Bleomycin resistance protein and a nanobody, one round at a time

The target is the bleomycin resistance protein from Bacteria, and the sequence used may be a single domain of it.

Target sequence: MEFNRLTPELQVSNIAQSKLFYVKQLGFTVEFEREEDRFILISYEGSQLMLEEDHPEAWITEAPVFPRGRGINFQIEVNSLSSIIAKIKEYCITYFREPKEQWYRINNKEEGVKELLIQDPDGYLLRFQEYLGERDYTGLI

Starting nanobody, numbered sequentially along the chain: QVQLQESGGGLVQPGGSLRLSCAASGTTVSLYTMGWYRQAPGKERELVASIFPTGNTVYAESVEGRFTISRDNVKNTLYLQMNSLKPEDTAMYYCRDDNSRSWGQGTQVTVSS

This is the structural model for those sequences.
Amino acid sequence: MEFNRLTPELQVSNIAQSKLFYVKQLGFTVEFEREEDRFILISYEGSQLMLEEDHPEAWITEAPVFPRGRGINFQIEVNSLSSIIAKIKEYCITYFREPKEQWYRINNKEEGVKELLIQDPDGYLLRFQEYLGERDYTGLI
Amino acid sequence: QVQLQESGGGLVQPGGSLRLSCAASGTTVSLYTMGWYRQAPGKERELVASIFPTGNTVYAESVEGRFTISRDNVKNTLYLQMNSLKPEDTAMYYCRDDNSRSWGQGTQVTVSS
């Protein structure tokens, strides 16, 4: 089992609730869990998140308030956004932002992505992104 | 202060239906994640269903397709529609406000032939 060099840990209000959302509905994999600590490591196509249920000795800066993770979103690159869209449709998950194609300038080219945003049970903002490739930069219009 | 009161439990035959209600005060059912939990004798409380502020829902695998969680924001009330009930669904059912971590007193559901 290899951990990514950066692995976010999210404090969640209920680990069973989060597991249903991430694993059952969205198709994340449980890499391992410590049930006695109410802790899981989940992954999706190489992206990793740790989830830990709230407890008195948790390493938190302040008591969390919904929506959690204010000012952060987690970009999760996926091979195909259509797989996530299908799960969202199947489980009637509400978009924070609907799927949208965007192109960003990088030097003399643009790189395209298609991305969508949803919130998890505690309000953590997830940004699923599919890379679409490059194209020539057309300049300012 | 948060107060949650469950109702609608009872004795029902297998295959039957019940609708549980949870009247809330001191909290707003649309602003925070609300959930139904159950506890059978000698077992830990387990999540049955949750509804998020966004309106998204999750269900335990054992009840998916048979139970429906919903809320009425005007009445500030959480519901659990329970269809195709099985003996394994026999438990005390509780509603919970995730923000305050408050529980109700519970309502008993008994499914027996």

Nothing here comes from a binding measurement: every structure and every outcome is computed.

What happens if Y59, in CDR2, becomes asparagine (Y59N)? It ranks about level with the starting design, which stays the incumbent. Y59 only skirts the target's L20, and N59 does the same. Elsewhere, the salt bridge between the binder's E64 and the target's K24 drops out of the model, with no visible cost in the ranking. A large aromatic ring gives way to a small polar group, but this position probably has little contact to lose.

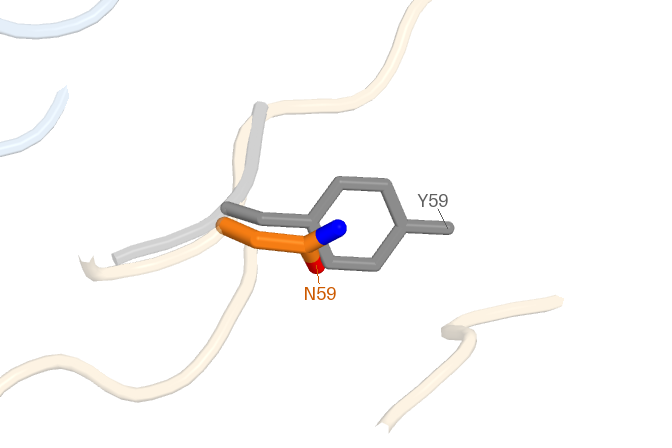
Close-up of Y59N, with the old side chain in gray and the new one in orange; target residues would be blue, but none is close enough to be drawn. Throughout, dashed lines are the polar contacts of just the one model drawn; only those that persist from model to model count as bonds in the text.

Can three loop positions change together, L31I in CDR1 with P53N and T57I in CDR2? The trio is predicted to bind far worse, and the incumbent stays. Beforehand, P53 rests against the target's F66, L31 sits at the margin of that same residue, and T57 hydrogen-bonds to Q25 through its backbone. Afterwards the model finds no placement it trusts, so there are no new contacts to read. Polar N53 facing aromatic F66 may be a poor match, but the round cannot say which replacement does the harm.

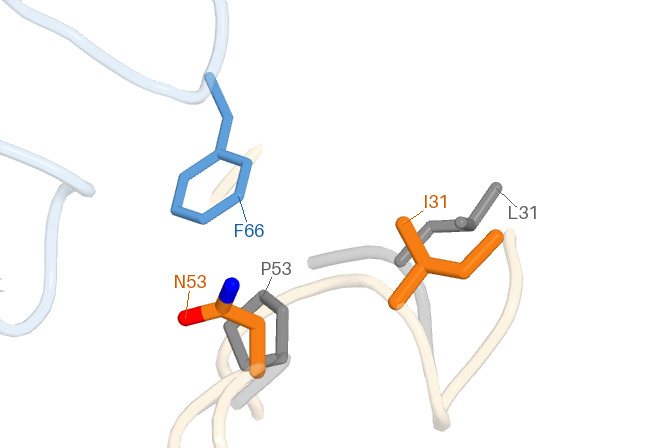
Close-up of P53N and L31I, with the target's F66.

Does T54, in CDR2, accept a histidine (T54H)? Predicted affinity is far lower, so the incumbent is unchanged. T54 hydrogen-bonds to the target's T94 through its backbone, a contact that does not depend directly on the side chain. With H54, the complex is no longer modelled with confidence. Histidine is much bulkier than threonine, and size is the likeliest objection here.

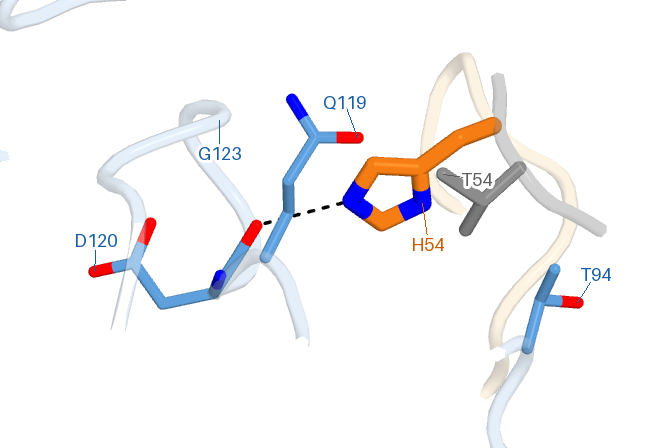
Close-up of T54H, with the target's T94, Q119, D120 and G123.

How does an acid do at position 33 in CDR1, as T33D? It is computed to be highly unfavorable, and the incumbent remains. The T33 side chain hydrogen-bonds to the backbone of the target's P121, and a dependable pose with D33 is missing. P121 lies between two acids in the target's sequence, D120 and D122, so a further negative charge is probably unwelcome.

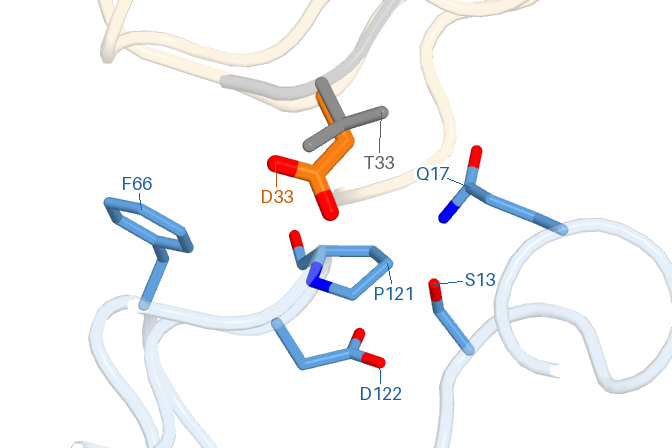
Close-up of T33D, laid onto the earlier design's pose, with the target's S13, Q17, F66, P121 and D122.

What of a trio spread over all three loops: L31R in CDR1, S50N in CDR2 and D98Y in CDR3? It ranks far lower than the incumbent, which is kept. S50 hydrogen-bonds to the target's Q17 and lies against it, while D98 hydrogen-bonds to both S13 and Q17. L31 has only slight contact with F66. None of these can be traced in the new model, whose pose is unreliable. Tyrosine is far larger than aspartate and may not fit the place D98 fills, though the three effects cannot be separated.

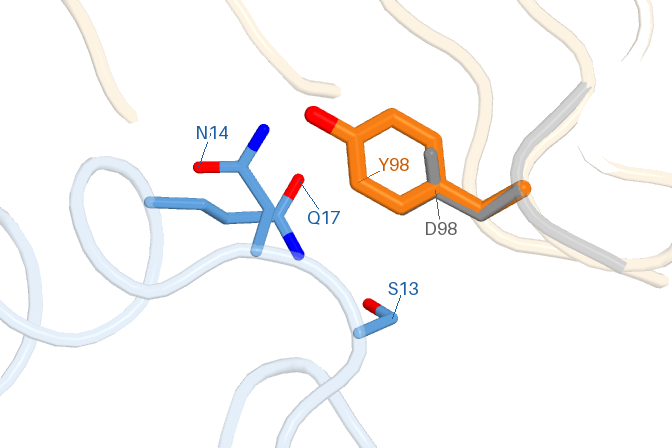
Close-up of D98Y, laid onto the earlier design's pose, with the target's S13, N14 and Q17.

Would T33N in CDR1 work alongside F52W and V58K in CDR2? Together they are predicted to bind far worse, and the incumbent holds. T33 supplies the hydrogen bond to the P121 backbone, F52 packs against the target's Q17, F21 and P121, and V58 covers L20 and F21. The model offers no trustworthy arrangement of the replacements. A charged lysine facing the greasy pair L20 and F21 is a plausible problem, but the blame cannot be assigned.

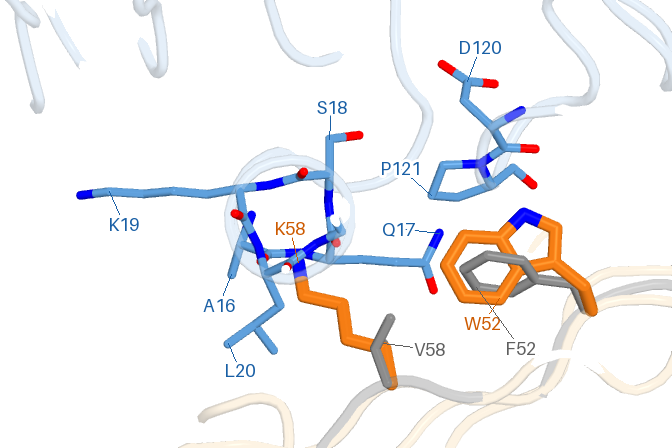
Close-up of F52W and V58K, laid onto the earlier design's pose, with the target's A16, Q17, S18, K19, L20, F21, D120 and P121.

Can CDR2 be reworked at three places at once, with S50Q, F52S and N56L? The combination is computed to be strongly unfavorable, and the incumbent is retained. It removes the serine that bonds to Q17, the phenylalanine that packs on Q17, F21 and P121, and the asparagine that touches I93 and hydrogen-bonds to T94. No confident geometry replaces them. Serine lacks the aromatic surface of F52, and leucine cannot make the hydrogen bonds of N56's side chain; either loss could contribute.

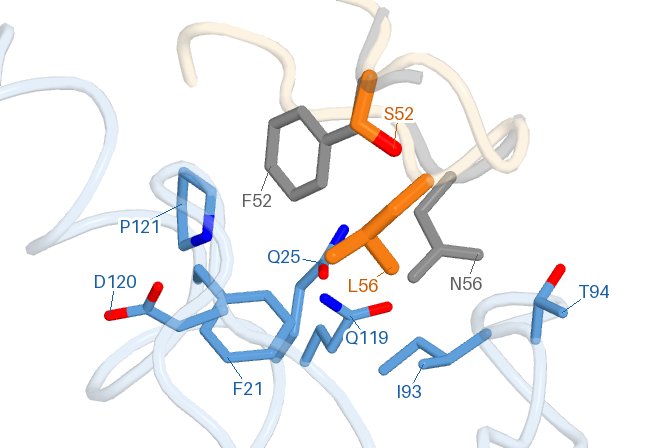
Close-up of N56L and F52S, laid onto the earlier design's pose, with the target's F21, Q25, I93, T94, Q119, D120 and P121.

How about S50Y and V58K in CDR2 with D98E in CDR3? Predicted affinity falls steeply, and the incumbent stays in place. S50 and D98 both hydrogen-bond to the target's Q17, D98 also reaches S13, and V58 packs on L20 and F21. The model cannot settle on a pose that shows what becomes of them. Tyrosine is much larger than serine, which may be too much beside Q17, but all three replacements remain suspects.

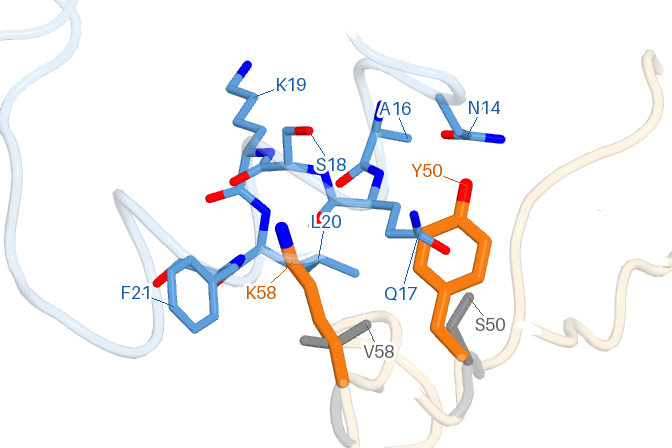
Close-up of V58K and S50Y, laid onto the earlier design's pose, with the target's N14, A16, Q17, S18, K19, L20 and F21.

Is the charge at position 98 in CDR3 needed, or will a threonine do (D98T)? The replacement ranks far lower, and the incumbent does not change. D98 packs on the target's S13 and hydrogen-bonds to S13 and Q17; with T98 those contacts cannot be confirmed, because the pose is not credible. Threonine offers one hydroxyl in place of a carboxylate, which is probably too little to serve both partners.

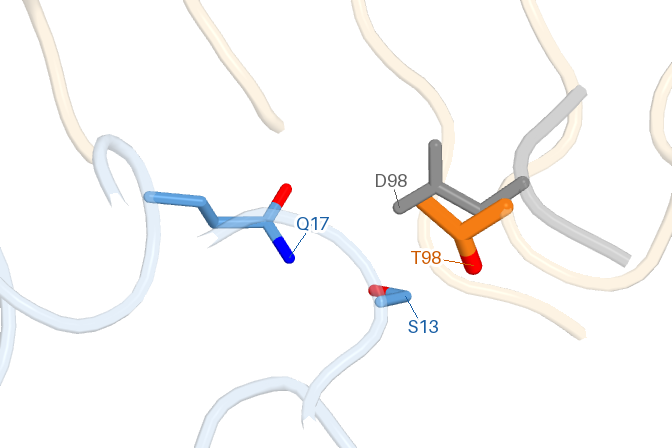
Close-up of D98T, with the target's S13 and Q17.

What if F52P in CDR2 joins R96L and D98P in CDR3? This trio is predicted to bind much worse, leaving the incumbent as it was. F52 gives up its aromatic ring, which packs on Q17, F21 and P121, and D98 gives up the acid that bonds to S13 and Q17. R96 has only a marginal contact with S13 to begin with. The new complex has no reliable pose. Proline's side chain cannot hydrogen-bond, a likely handicap at position 98, yet the individual shares stay unknown.

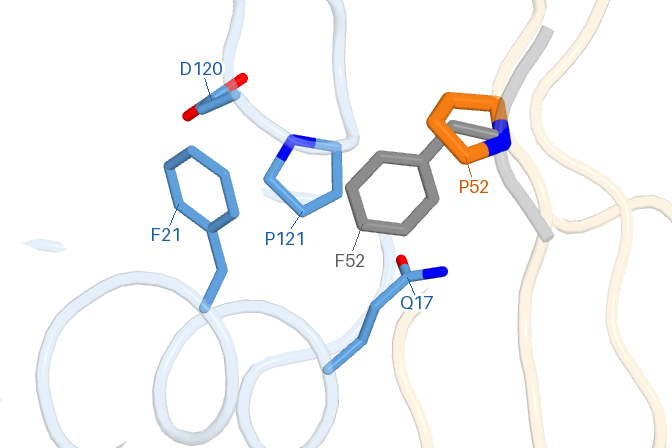
Close-up of F52P, with the target's Q17, F21, D120 and P121.

Does proline suit position 31 in CDR1 (L31P)? It is computed to be about as favorable as the leucine, so the incumbent stays. Both side chains lie at the fringe of the target's F66. The model also loses the packing of F52 on Q17, without a clear effect on the ranking. With so little contact at position 31, the exchange probably matters little.

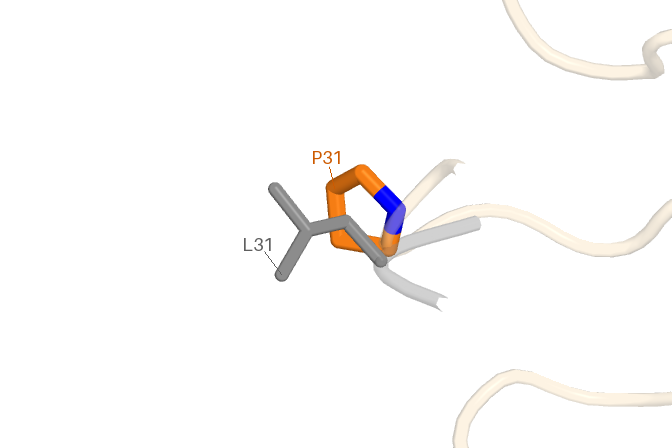
Close-up of L31P; no target residue is close enough to be drawn.

Can the proline at position 53 in CDR2 shrink to alanine (P53A)? The replacement ranks higher, and the design carrying it becomes the incumbent. A53 still packs on the target's F66, as P53 does. The new contacts appear in CDR3: the N99 side chain hydrogen-bonds to the backbone of F66 and N99 packs on it. Less helpfully, D98 now lies near the target's D122, negative beside negative. The gain may come from N99, though the contacts do not show why a CDR2 change brings it in.

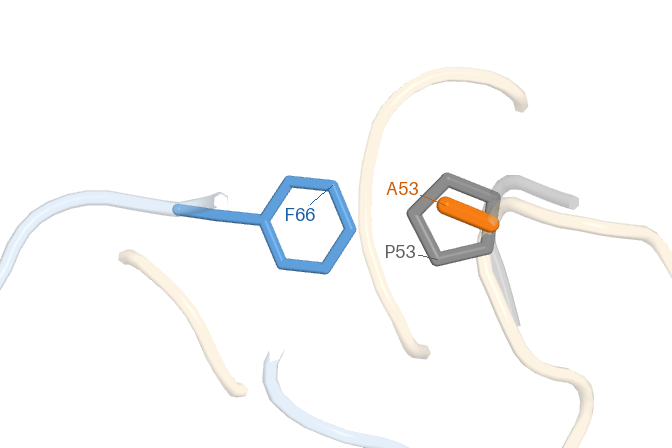
Close-up of P53A, with the target's F66.

With that like charge near D122, does it help to neutralize position 98 (D98N)? Predicted affinity is far lower, and the P53A design remains the incumbent. D98 holds its hydrogen bonds to the target's S13 and Q17 despite its acidic neighbor; N98 yields no pose worth trusting. Asparagine is close to aspartate in size and removes the repulsion, so the contacts do not explain the size of this drop.

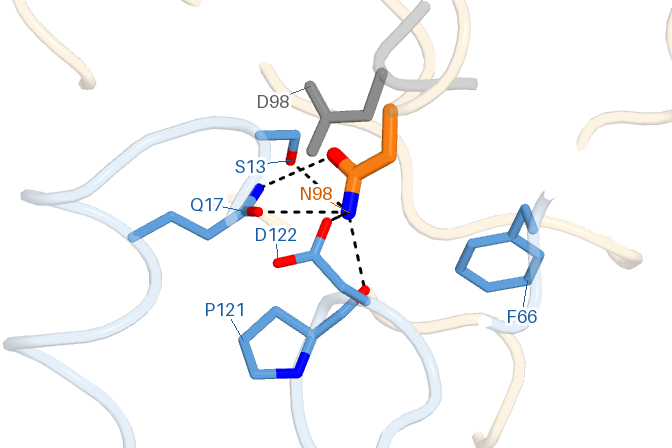
Close-up of D98N, with the target's S13, Q17, F66, P121 and D122.

What if D98N is tried again, now with L31R in CDR1 and A53F in CDR2? The trio is predicted to bind better, and it becomes the incumbent. F53 packs on the target's F66, as A53 does, and adds Q119 and G123. N98 packs on S13 and hydrogen-bonds to Q17, D122 and the backbone of P121, giving up the bond to S13. T33 now packs on P121, Y37 loses its hydrogen bond to N14, and R31 stays at the edge of F66. A neutral side chain probably sits more easily beside D122 than an acid does. Still, D98N fails alone on the previous incumbent, so its companions matter, and which of them matters is not isolated.

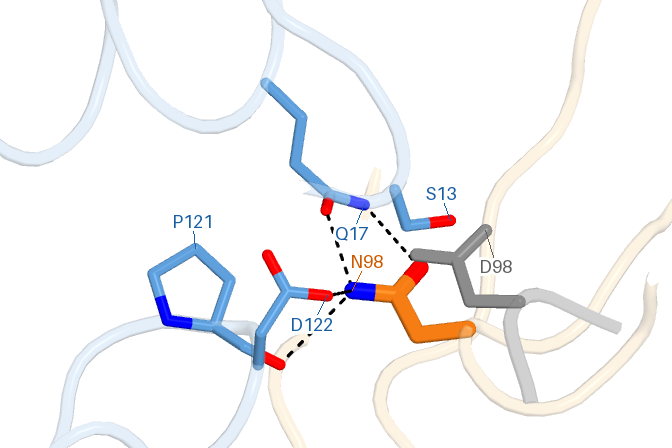
Close-up of D98N, with the target's S13, Q17, P121 and D122.

Is there room for a slightly larger side chain at position 50 in CDR2, with S50T? The answer is computed to be very unfavorable, and the incumbent stands. S50 hydrogen-bonds to the target's Q17 and packs on it, and T50 leaves the model without a convincing pose. Threonine keeps the hydroxyl and adds only a methyl group, so the likely trouble is size.

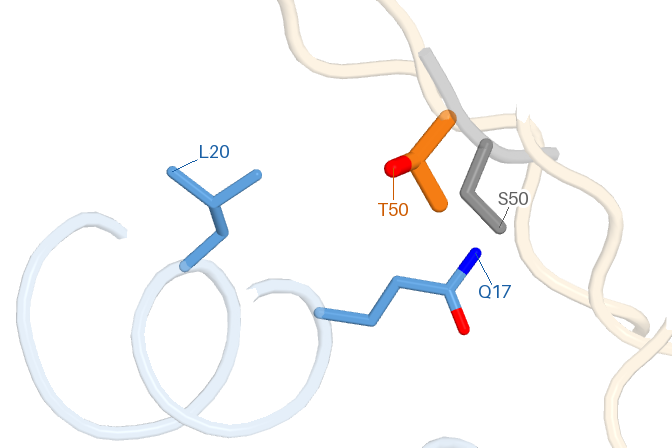
Close-up of S50T, with the target's Q17 and L20.

Does N99 in CDR3 do its job equally well as an acid (N99D)? The two rank about the same, so the incumbent is not replaced. D99 keeps both the side-chain hydrogen bond to the backbone of the target's F66 and the packing on that residue. N98 adds a hydrogen bond to S13 through its backbone, without a clear benefit. The extra charge probably matters little here because the contacts with F66 survive it.

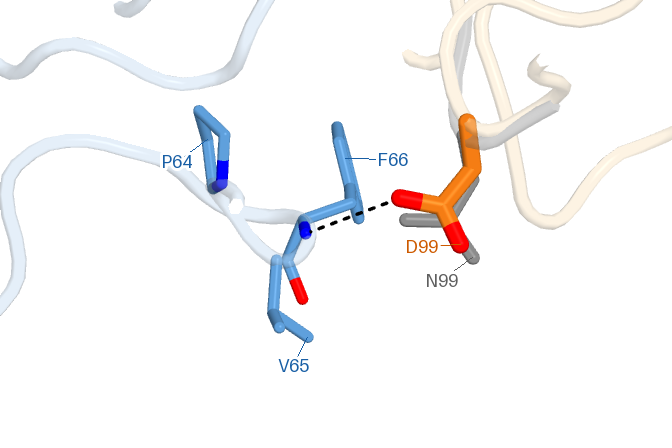
Close-up of N99D, with the target's P64, V65 and F66.

What does isoleucine do at position 57 in CDR2, by itself this time (T57I)? It ranks higher than the incumbent and takes its place. The hydrogen bond to the target's Q25 persists, as it comes from the binder's backbone in both cases. The one listed gain is away from the replacement, where N98 now also packs on F66. That may help, but the contacts at position 57 itself do not explain the improvement.

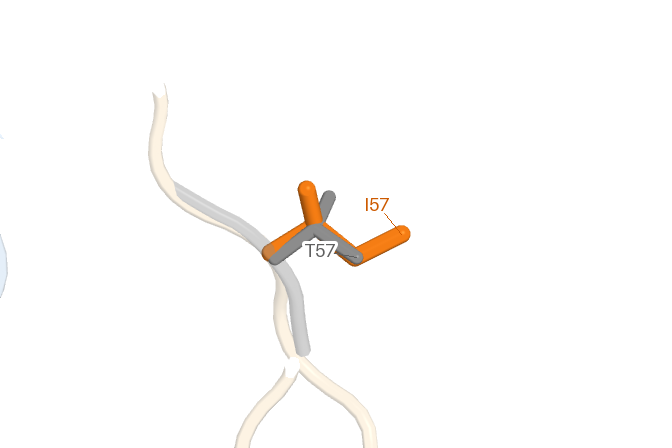
Close-up of T57I; no target residue is close enough to be drawn.

The last incumbent is the best design overall, and it ranks far higher than the start. It carries L31R, P53F, T57I and D98N:
QVQLQESGGGLVQPGGSLRLSCAASGTTVSRYTMGWYRQAPGKERELVASIFFTGNIVYAESVEGRFTISRDNVKNTLYLQMNSLKPEDTAMYYCRDNNSRSWGQGTQVTVSS

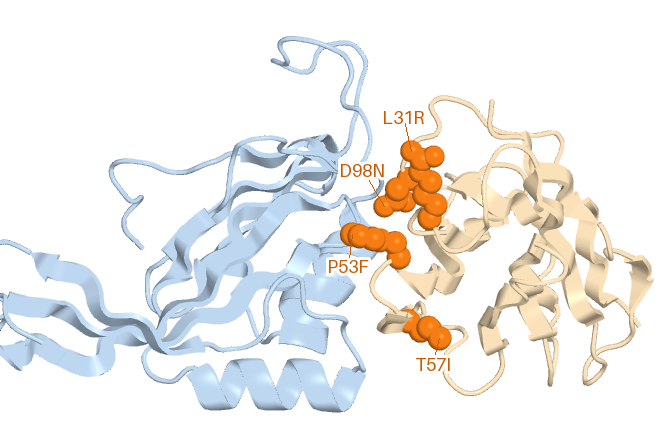
The whole final complex, with the target in pale blue, the binder in pale orange and the side chains that differ from the start as orange spheres.

What, then, does this target want from a binder? The predictions favor a small serine at position 50, against the target's Q17. Threonine fails there alone, and the larger N, Q and Y all appear in failing groups. Position 33 favors threonine, which reaches the backbone of P121; aspartate fails alone, and asparagine fails in company. Position 54 favors threonine over bulky histidine.

At position 53, facing F66, alanine improves on proline by itself, and phenylalanine belongs to a successful trio. Polar asparagine appears only in a failing one. Nearby, F52 and V58 give the target's F21 and L20 aromatic and greasy partners. Replacing F52 with W, S or P, or V58 with K, is best avoided, although those replacements are tested only in groups. The same doubt covers N56L, which would give up polar contacts.

Position 98 needs a compact polar side chain that can reach Q17, and its best form depends on the surroundings. Asparagine works beside R31 and F53 but fails without them, threonine fails alone, and Y, E and P fail in groups. Position 99 accepts N or D against F66.

Positions 31 and 59 touch little and are more forgiving: L31P and Y59N change almost nothing. Arginine at 31 appears in both a failing and a successful trio, so its own value is open. Isoleucine at 57 is favored in the final setting, though it also appears in an early failing group. Overall, the predictions favor aromatic or greasy cover over F66, L20 and F21, small polar side chains near Q17 and P121, and no added bulk at positions 50 and 54 or acid at position 33.